Nanobody mutations against a cupin domain protein from Mycobacteroides abscessus

The site on this Mycobacteroides abscessus cupin domain protein is built mostly from loops, and it mixes arginines and acidic side chains with nonpolar ones. A binder has to cover the nonpolar surface while accommodating charges of both signs, which are costly to take out of water without a partner. All structures and binding outcomes here are computer predictions, not measurements.

Target sequence: MLDSDATGGAVSVLSVYLPQGANGAAPHLHTRSTELFYVVSGRLEILAGDRIEILEQGDTLLVPRLTPHAFGATGDSDVNVLTVLSPGVQRFDYFRLLDRIVHQQADISELQAAQETYDNHFVESEVWAHGRGLSALDAR

Starting nanobody (VHH): DVQLVESGGGLVQPGGSLRLSCAASESIIRGNDMAWYRQGPGEQRELVAVIKKSGSAEYADSVKGRFTISRDNAKNMVYLLMSNLRPEDTAVYYCNRLYKRPWGQGTQVTVSS

The predicted pose of the binder on its target:
Amino acid sequence: MLDSDATGGAVSVLSVYLPQGANGAAPHLHTRSTELFYVVSGRLEILAGDRIEILEQGDTLLVPRLTPHAFGATGDSDVNVLTVLSPGVQRFDYFRLLDRIVHQQADISELQAAQETYDNHFVESEVWAHGRGLSALDAR
Amino acid sequence: DVQLVESGGGLVQPGGSLRLSCAASESIIRGNDMAWYRQGPGEQRELVAVIKKSGSAEYADSVKGRFTISRDNAKNMVYLLMSNLRPEDTAVYYCNRLYKRPWGQGTQVTVSS
């Protein structure tokens, strides 16, 4: 996995494993970066815009700038997915902030303040909430 | 109670220009990134331009170079200057924060020869 510093800002590359039914990223968009998803194994459920799609092993999906997206494992499969954000951002620092918030070592207000820094802007999506049957309990 | 009111739409020929206006309460505009969206018949709502609270702007590739978003915080206004309009720009245009309810009624833009 490669962060923005390692590529001179060209890309950030992250590999994500999600167990069966687990949620990944909540609905958000990037204002400056495009994100590519590649399914290494299993099945990915992904929001892009106002539509949910199922990606199988070997499938790709490109999410343009300014496009809402979210993802998770399907209810019947684990998933390994590779994500590429171009241009890159400091995604490792962003995930470290999220981890601190989950463990109550940082305040949620830091996440809102950091949205511009990490170009990760949370949005509302009724399609995703409905399609996942989401409650707060399905997130961390 | 605050509303989002879009205006300035109309019928225009290809290659033409329009300036859309968005009036909203101070509580919606001040301190928020603001965006213009469009929705064509049977299509999903697409964000086409965002103007950040810093004043910087980003554009969808489909409109980059043709549309200009701006804000006037003193007047609680956001604008979209659309140039070199094409038939595929035909849509109802909406102004809002980044994908937040409620939505305004929108303003219709129709580009037809």

Residues are numbered sequentially along each chain, not by an antibody scheme. In the starting binder's CDR2, K52 lies against target T31 and E116, E58 forms a salt bridge with target R65, and the Y59 backbone hydrogen-bonds to the same arginine. In CDR3, L98 rests on target H121, Y99 covers target L29, P68 and V123, and K100 and R101 meet the target's acidic stretch at E124 and E126. Framework residues Q44, L47 and D61 reach target D50, L66 and R65, respectively.

Every mutation is in the binder. Each mutant is made from, and compared with, the best design so far, called the incumbent.

1. Y59→E with L98→R gives a much lower predicted affinity. No reliable complex emerges, so the new contacts are unknown. Binder Y59 holds target R65 through its backbone, which glutamate could also do, whereas arginine at 98 puts a charge where leucine meets target H121. That makes L98→R a plausible cause, but the two effects cannot be separated.

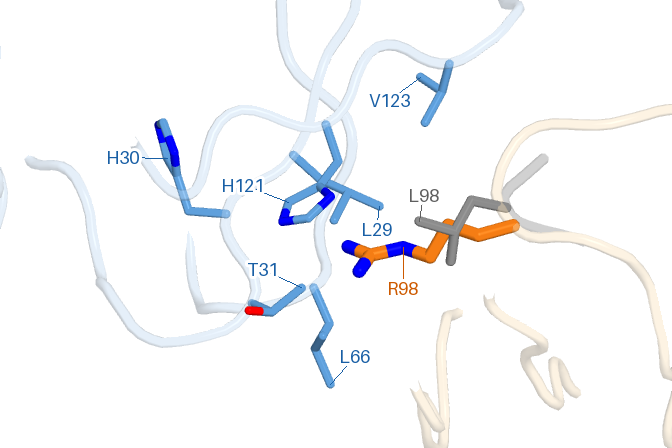
L98→R laid onto the incumbent's pose near target L29, H121 and V123, with the old side chain gray, the new one orange and target residues blue. Dashes in these pictures mark polar contacts in a single prediction; the text goes by what most predictions agree on, which may be fewer bonds.

2. Y99→T is predicted to bind more weakly. The CDR3 tyrosine covers target L29, P68 and V123 and makes a backbone-to-backbone hydrogen bond with target E124, while threonine touches only target F122. Binder K100 also leaves target E124, and binder D33 comes near the like charge of target E116. Threonine seems too small to hold the loop on the nonpolar patch.

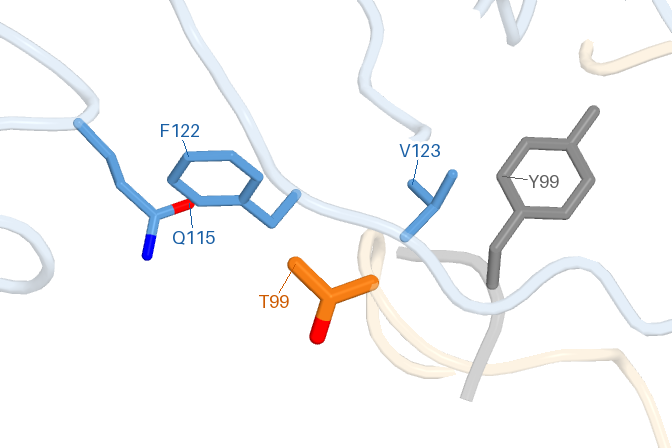
Y99→T near target Q115, F122 and V123, with the old binder laid onto the new pose.

3. With Y59→W and K100→H together, predicted affinity falls sharply. The binder cannot be placed with confidence. Histidine would give up most of the positive charge that lysine holds against target E124, and tryptophan adds bulk beside the backbone bond to target R65. Either could be responsible.

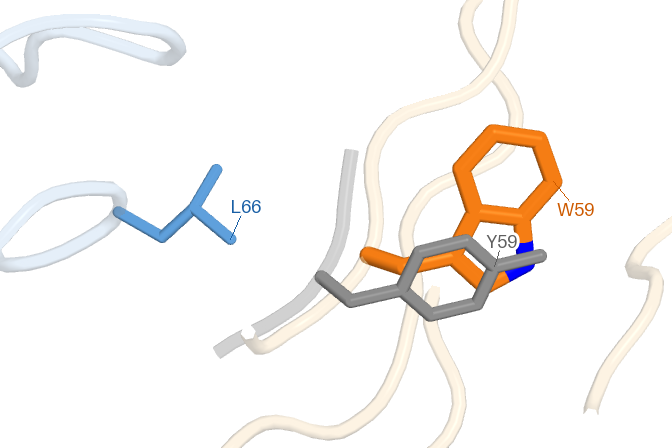
Y59→W beside target L66.

4. E58→K plus L98→P makes a far poorer predicted binder, with no dependable pose. Binder E58 lies against target T31 and R32 and pairs with target R65, so lysine would face positive charges. Proline at 98 could lose the contact with target H121 and distort the CDR3 backbone. Neither explanation is tested alone.

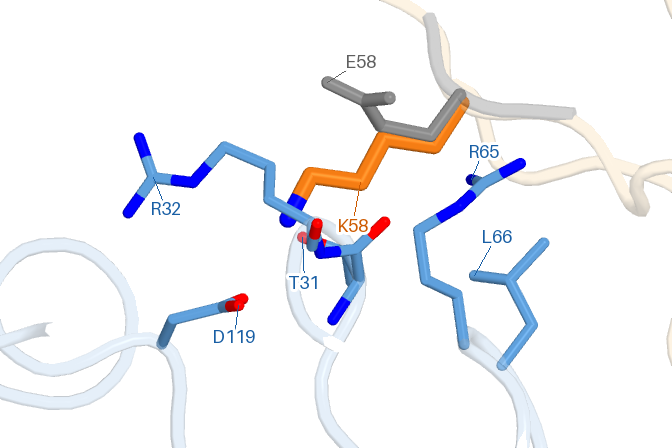
E58→K laid onto the incumbent's pose near target T31, R32 and R65.

5. Y99→N is predicted to be very harmful. Its position on the target is unresolved, but a small polar amide is unlikely to replace an aromatic ring against target L29, P68 and V123. Although the hydrogen bond to target E124 uses only the backbone, it may depend on the ring to position it.

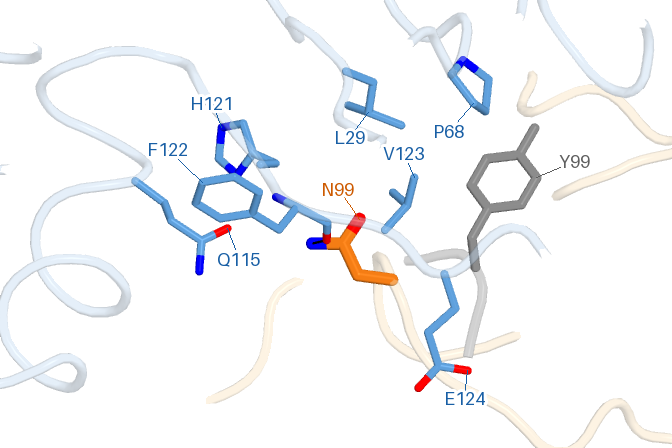
Y99→N among target L29, P68, V123 and E124.

6. Y99→R also lowers predicted affinity greatly, and again leaves no trustworthy structure. Arginine is long and might seem suited to nearby target E124, but the tyrosine side chain it replaces sits on nonpolar residues. Size alone appears insufficient here. The starting design remains the incumbent.

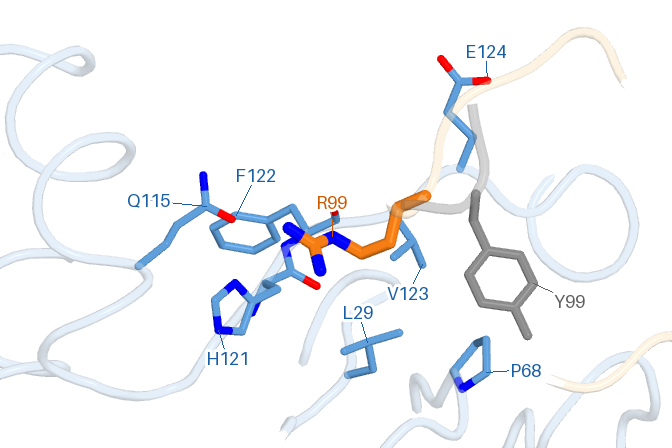
Y99→R laid onto the incumbent's pose near target L29, P68, V123 and E124.

7. With K52→L, predicted affinity rises. The CDR2 lysine hydrogen-bonds to target T31 and forms a salt bridge with target E116, but it also sits near the positive target R32. Leucine gives up those bonds and nestles against target E116 and H121. Binder S54 gains a hydrogen bond to target E116, and binder K100 a salt bridge to target E124. Relief of repulsion and the new contacts probably outweigh the lost bonds. This mutant becomes the incumbent.

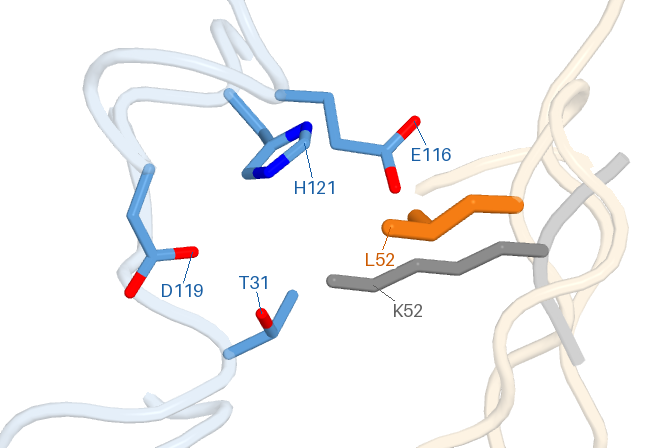
K52→L among target T31, E116, D119 and H121.

8. S54→T with L98→W leaves predicted affinity about the same. Threonine keeps the hydrogen bond to target E116 and adds packing there, while tryptophan extends from target H121 to L29 and V123. However, binder L52 loses target H121, and binder Y99 loses its backbone bond to target E124. Gains and losses may cancel, and neither mutation is kept.

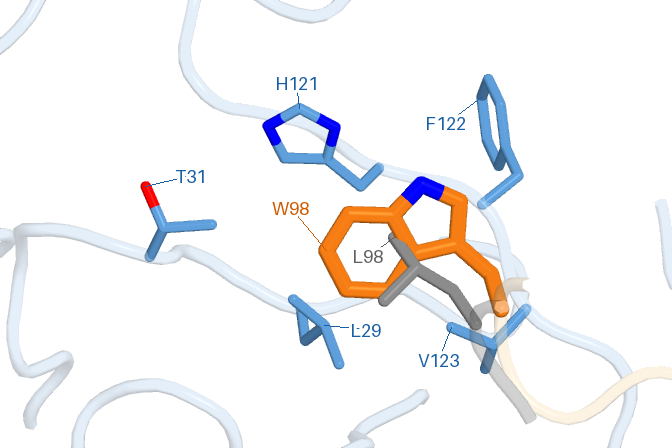
L98→W near target L29, H121 and V123.

9. The mutant carrying S56→H and K100→Y is predicted to bind much more weakly. It has no credible pose to inspect. Binder S56 only grazes target E116, and a ring there could crowd the interface. Tyrosine at 100 cannot keep the salt bridge to target E124. As in mutant 3, the lysine is lost alongside another change, so its importance is only suggested.

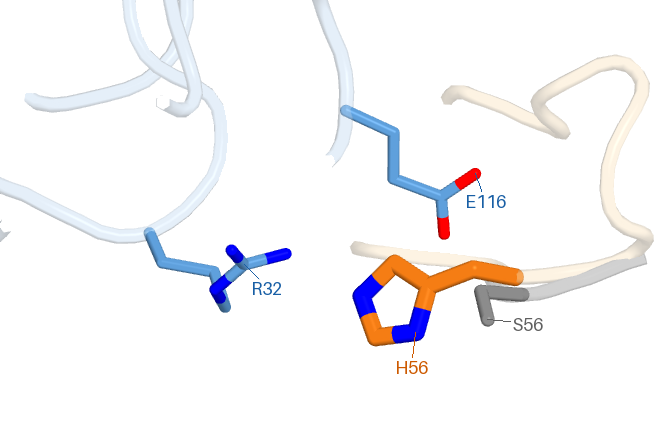
S56→H laid onto the incumbent's pose near target R32 and E116.

10. I28→V is predicted to be harmless, with no clear benefit. Neither side chain at this CDR1 position makes a lasting contact with the target, which is consistent with the loss of a methyl group mattering little. The incumbent keeps I28.

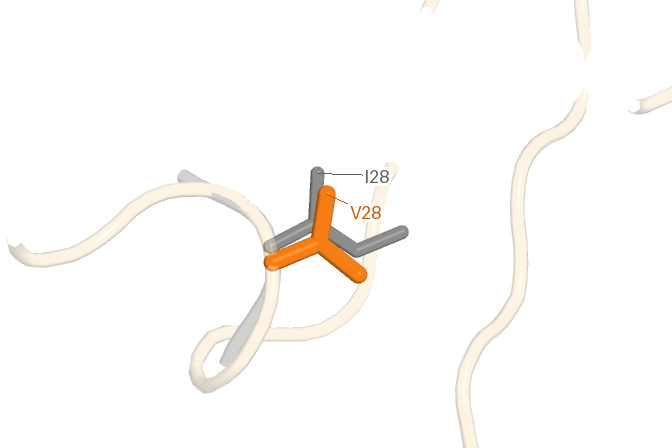
I28→V, with no target residue close enough to be drawn.

11. Predicted affinity is lower for L52→F. Phenylalanine retains leucine's contacts with target E116 and H121 and adds target T31, so the contacts do not explain the decline. The larger, rigid ring may simply fit the space less comfortably.

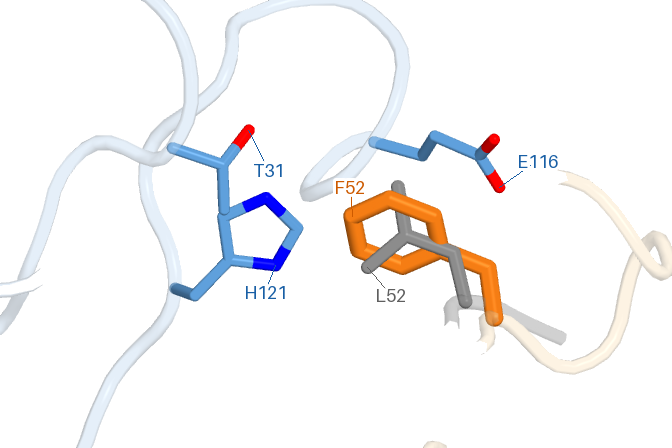
L52→F beside target T31, E116 and H121.

12. L52→H combined with Y59→W is a poorer predicted binder. Histidine touches target T31 and E116 but not H121, while tryptophan preserves the backbone bond to target R65. Binder Q44 picks up a hydrogen bond to the backbone of target D50, but the salt bridges from binder E58 to target R65 and from binder K100 to target E124 disappear. These losses may account for the result, though they cannot be assigned to either mutation.

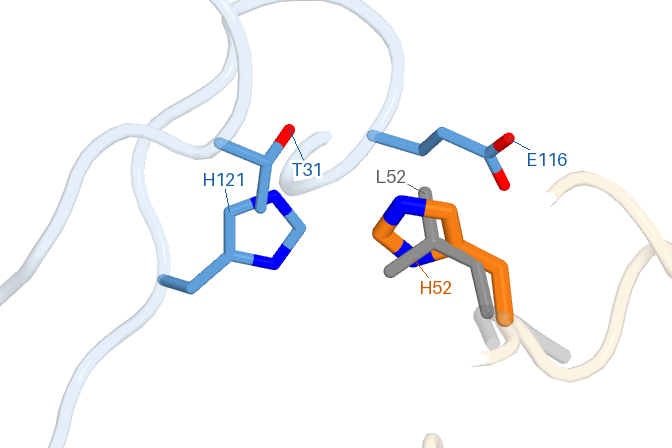
L52→H beside target T31, E116 and H121.

13. L52→P is predicted to be harmful. Where leucine rests on target E116 and H121, proline makes no consistent contact, and binder S54 loses its hydrogen bond to target E116. Proline's short reach and constrained backbone probably disturb this part of CDR2.

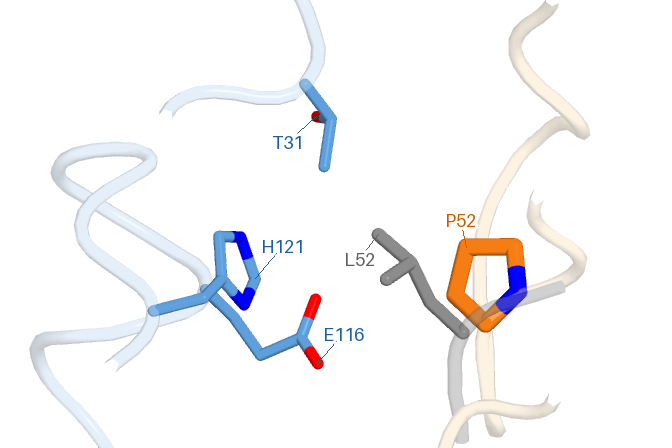
L52→P near target T31, E116 and H121.

14. After L52→N, predicted affinity falls. Asparagine merely brushes target E116 and loses target H121. The hydrogen bond from binder S54 goes too, and binder D33 lies near the negative target E116. Since asparagine is close to leucine in size, nonpolar character seems to matter at 52. The incumbent keeps its leucine.

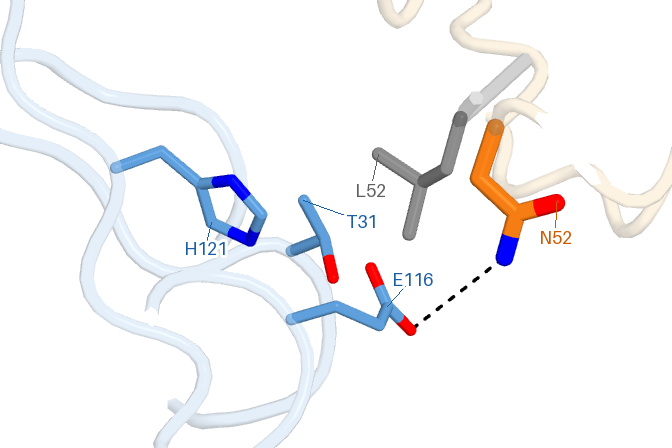
L52→N near target T31, E116 and H121.

15. D33→N together with Y99→D is predicted to bind far more weakly, and no reliable arrangement is found. Binder D33, in CDR1, has only a glancing contact with target H121. Aspartate at 99 would put a negative charge on the nonpolar patch, close to target E124. The earlier single mutations at 99 make it the likelier cause, although D33→N is not isolated.

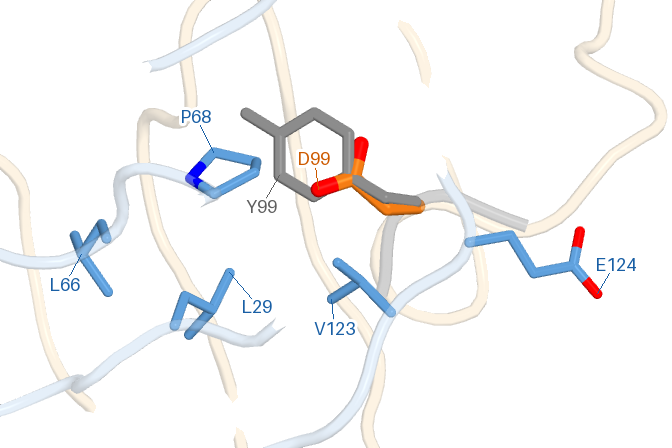
Y99→D laid onto the incumbent's pose near target L29, P68, V123 and E124.

16. S54→I lowers predicted affinity. Isoleucine touches target E116 but has no hydroxyl with which to keep serine's hydrogen bond. Binder L52 loses its contact with that glutamate, and the like charge of binder D33 comes close to it. With threonine apparently tolerated in mutant 8, this suggests that position 54 benefits from a hydrogen-bond donor.

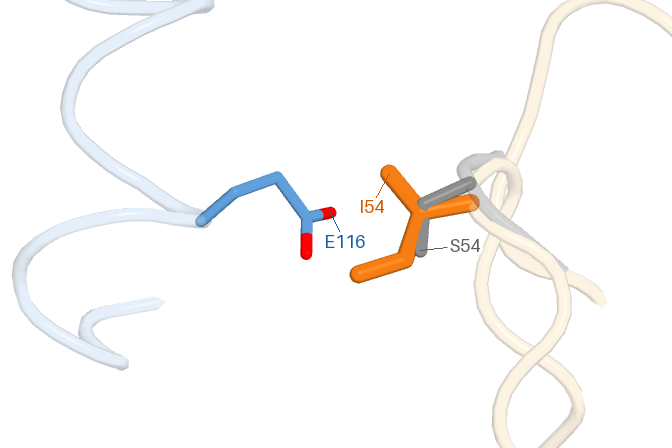
S54→I beside target E116.

17. G31→N with D33→S is predicted to bind more tightly. Neither new CDR1 residue contacts the target consistently, so the effect looks indirect. The backbones of binder K53 and S54 gain hydrogen bonds to target E116, while binder K100 loses its salt bridge to target E124. Removing the aspartate, which approaches target E116 in mutants 2, 14 and 16, may let CDR2 settle against that glutamate, but G31→N could contribute as well. Both mutations are carried forward.

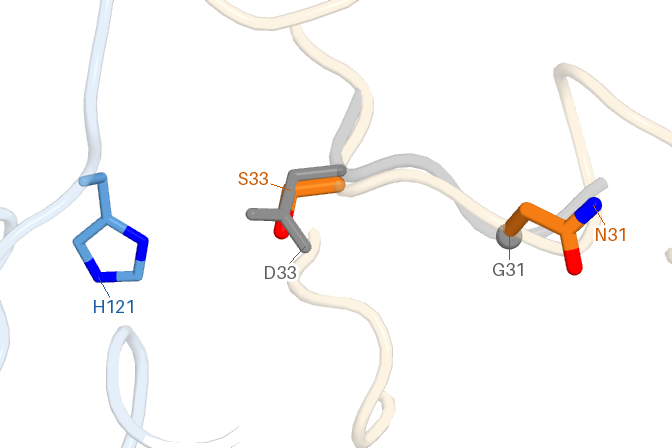
D33→S and G31→N, shown with target H121.

The best design overall is mutant 17, which carries G31→N, D33→S and K52→L. Its predicted affinity is much higher than that of the starting nanobody, and its interface is modelled with moderate confidence.

Final sequence: DVQLVESGGGLVQPGGSLRLSCAASESIIRNNSMAWYRQGPGEQRELVAVILKSGSAEYADSVKGRFTISRDNAKNMVYLLMSNLRPEDTAVYYCNRLYKRPWGQGTQVTVSS

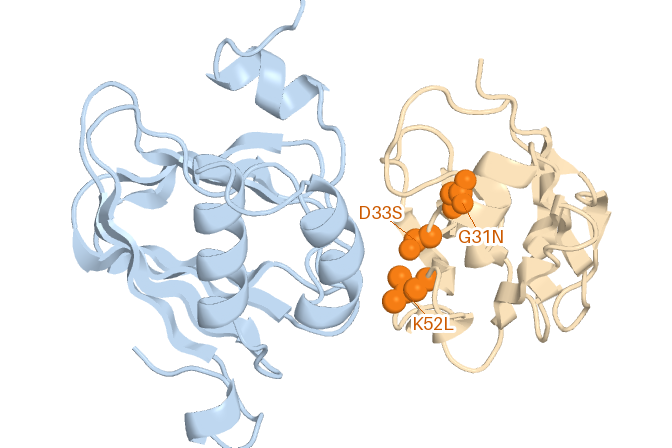
The whole final complex, with the target pale blue, the binder pale orange and the side chains that differ from the start as orange spheres.

Against this target, the predictions favor tyrosine at binder position 99, covering target L29, P68 and V123 with its backbone bonded to target E124. The smaller polar and the charged replacements tried all fare worse. Next to it, leucine at 98 suits target H121, and tryptophan appears tolerable. Binder K100 and R101 face the acidic target E124 and E126, although the final design does without the K100 salt bridge.

Around target E116, the predictions favor a medium-sized aliphatic side chain at binder 52, a small hydroxyl at 54 and backbone hydrogen bonds from 53 and 54, accompanied by the neutral pair N31 and S33. Target R65 is met by the acidic binder residues E58 and D61 and by the Y59 backbone, with framework Q44 and L47 resting on target D50 and L66, though none of these is tested alone. The changes to avoid, on this computed evidence, are losing the ring at 99, losing the hydroxyl at 54, and putting a charged, polar, aromatic or proline residue at 52. Like charges near target R32, R65 and E116 are probably unfavorable too.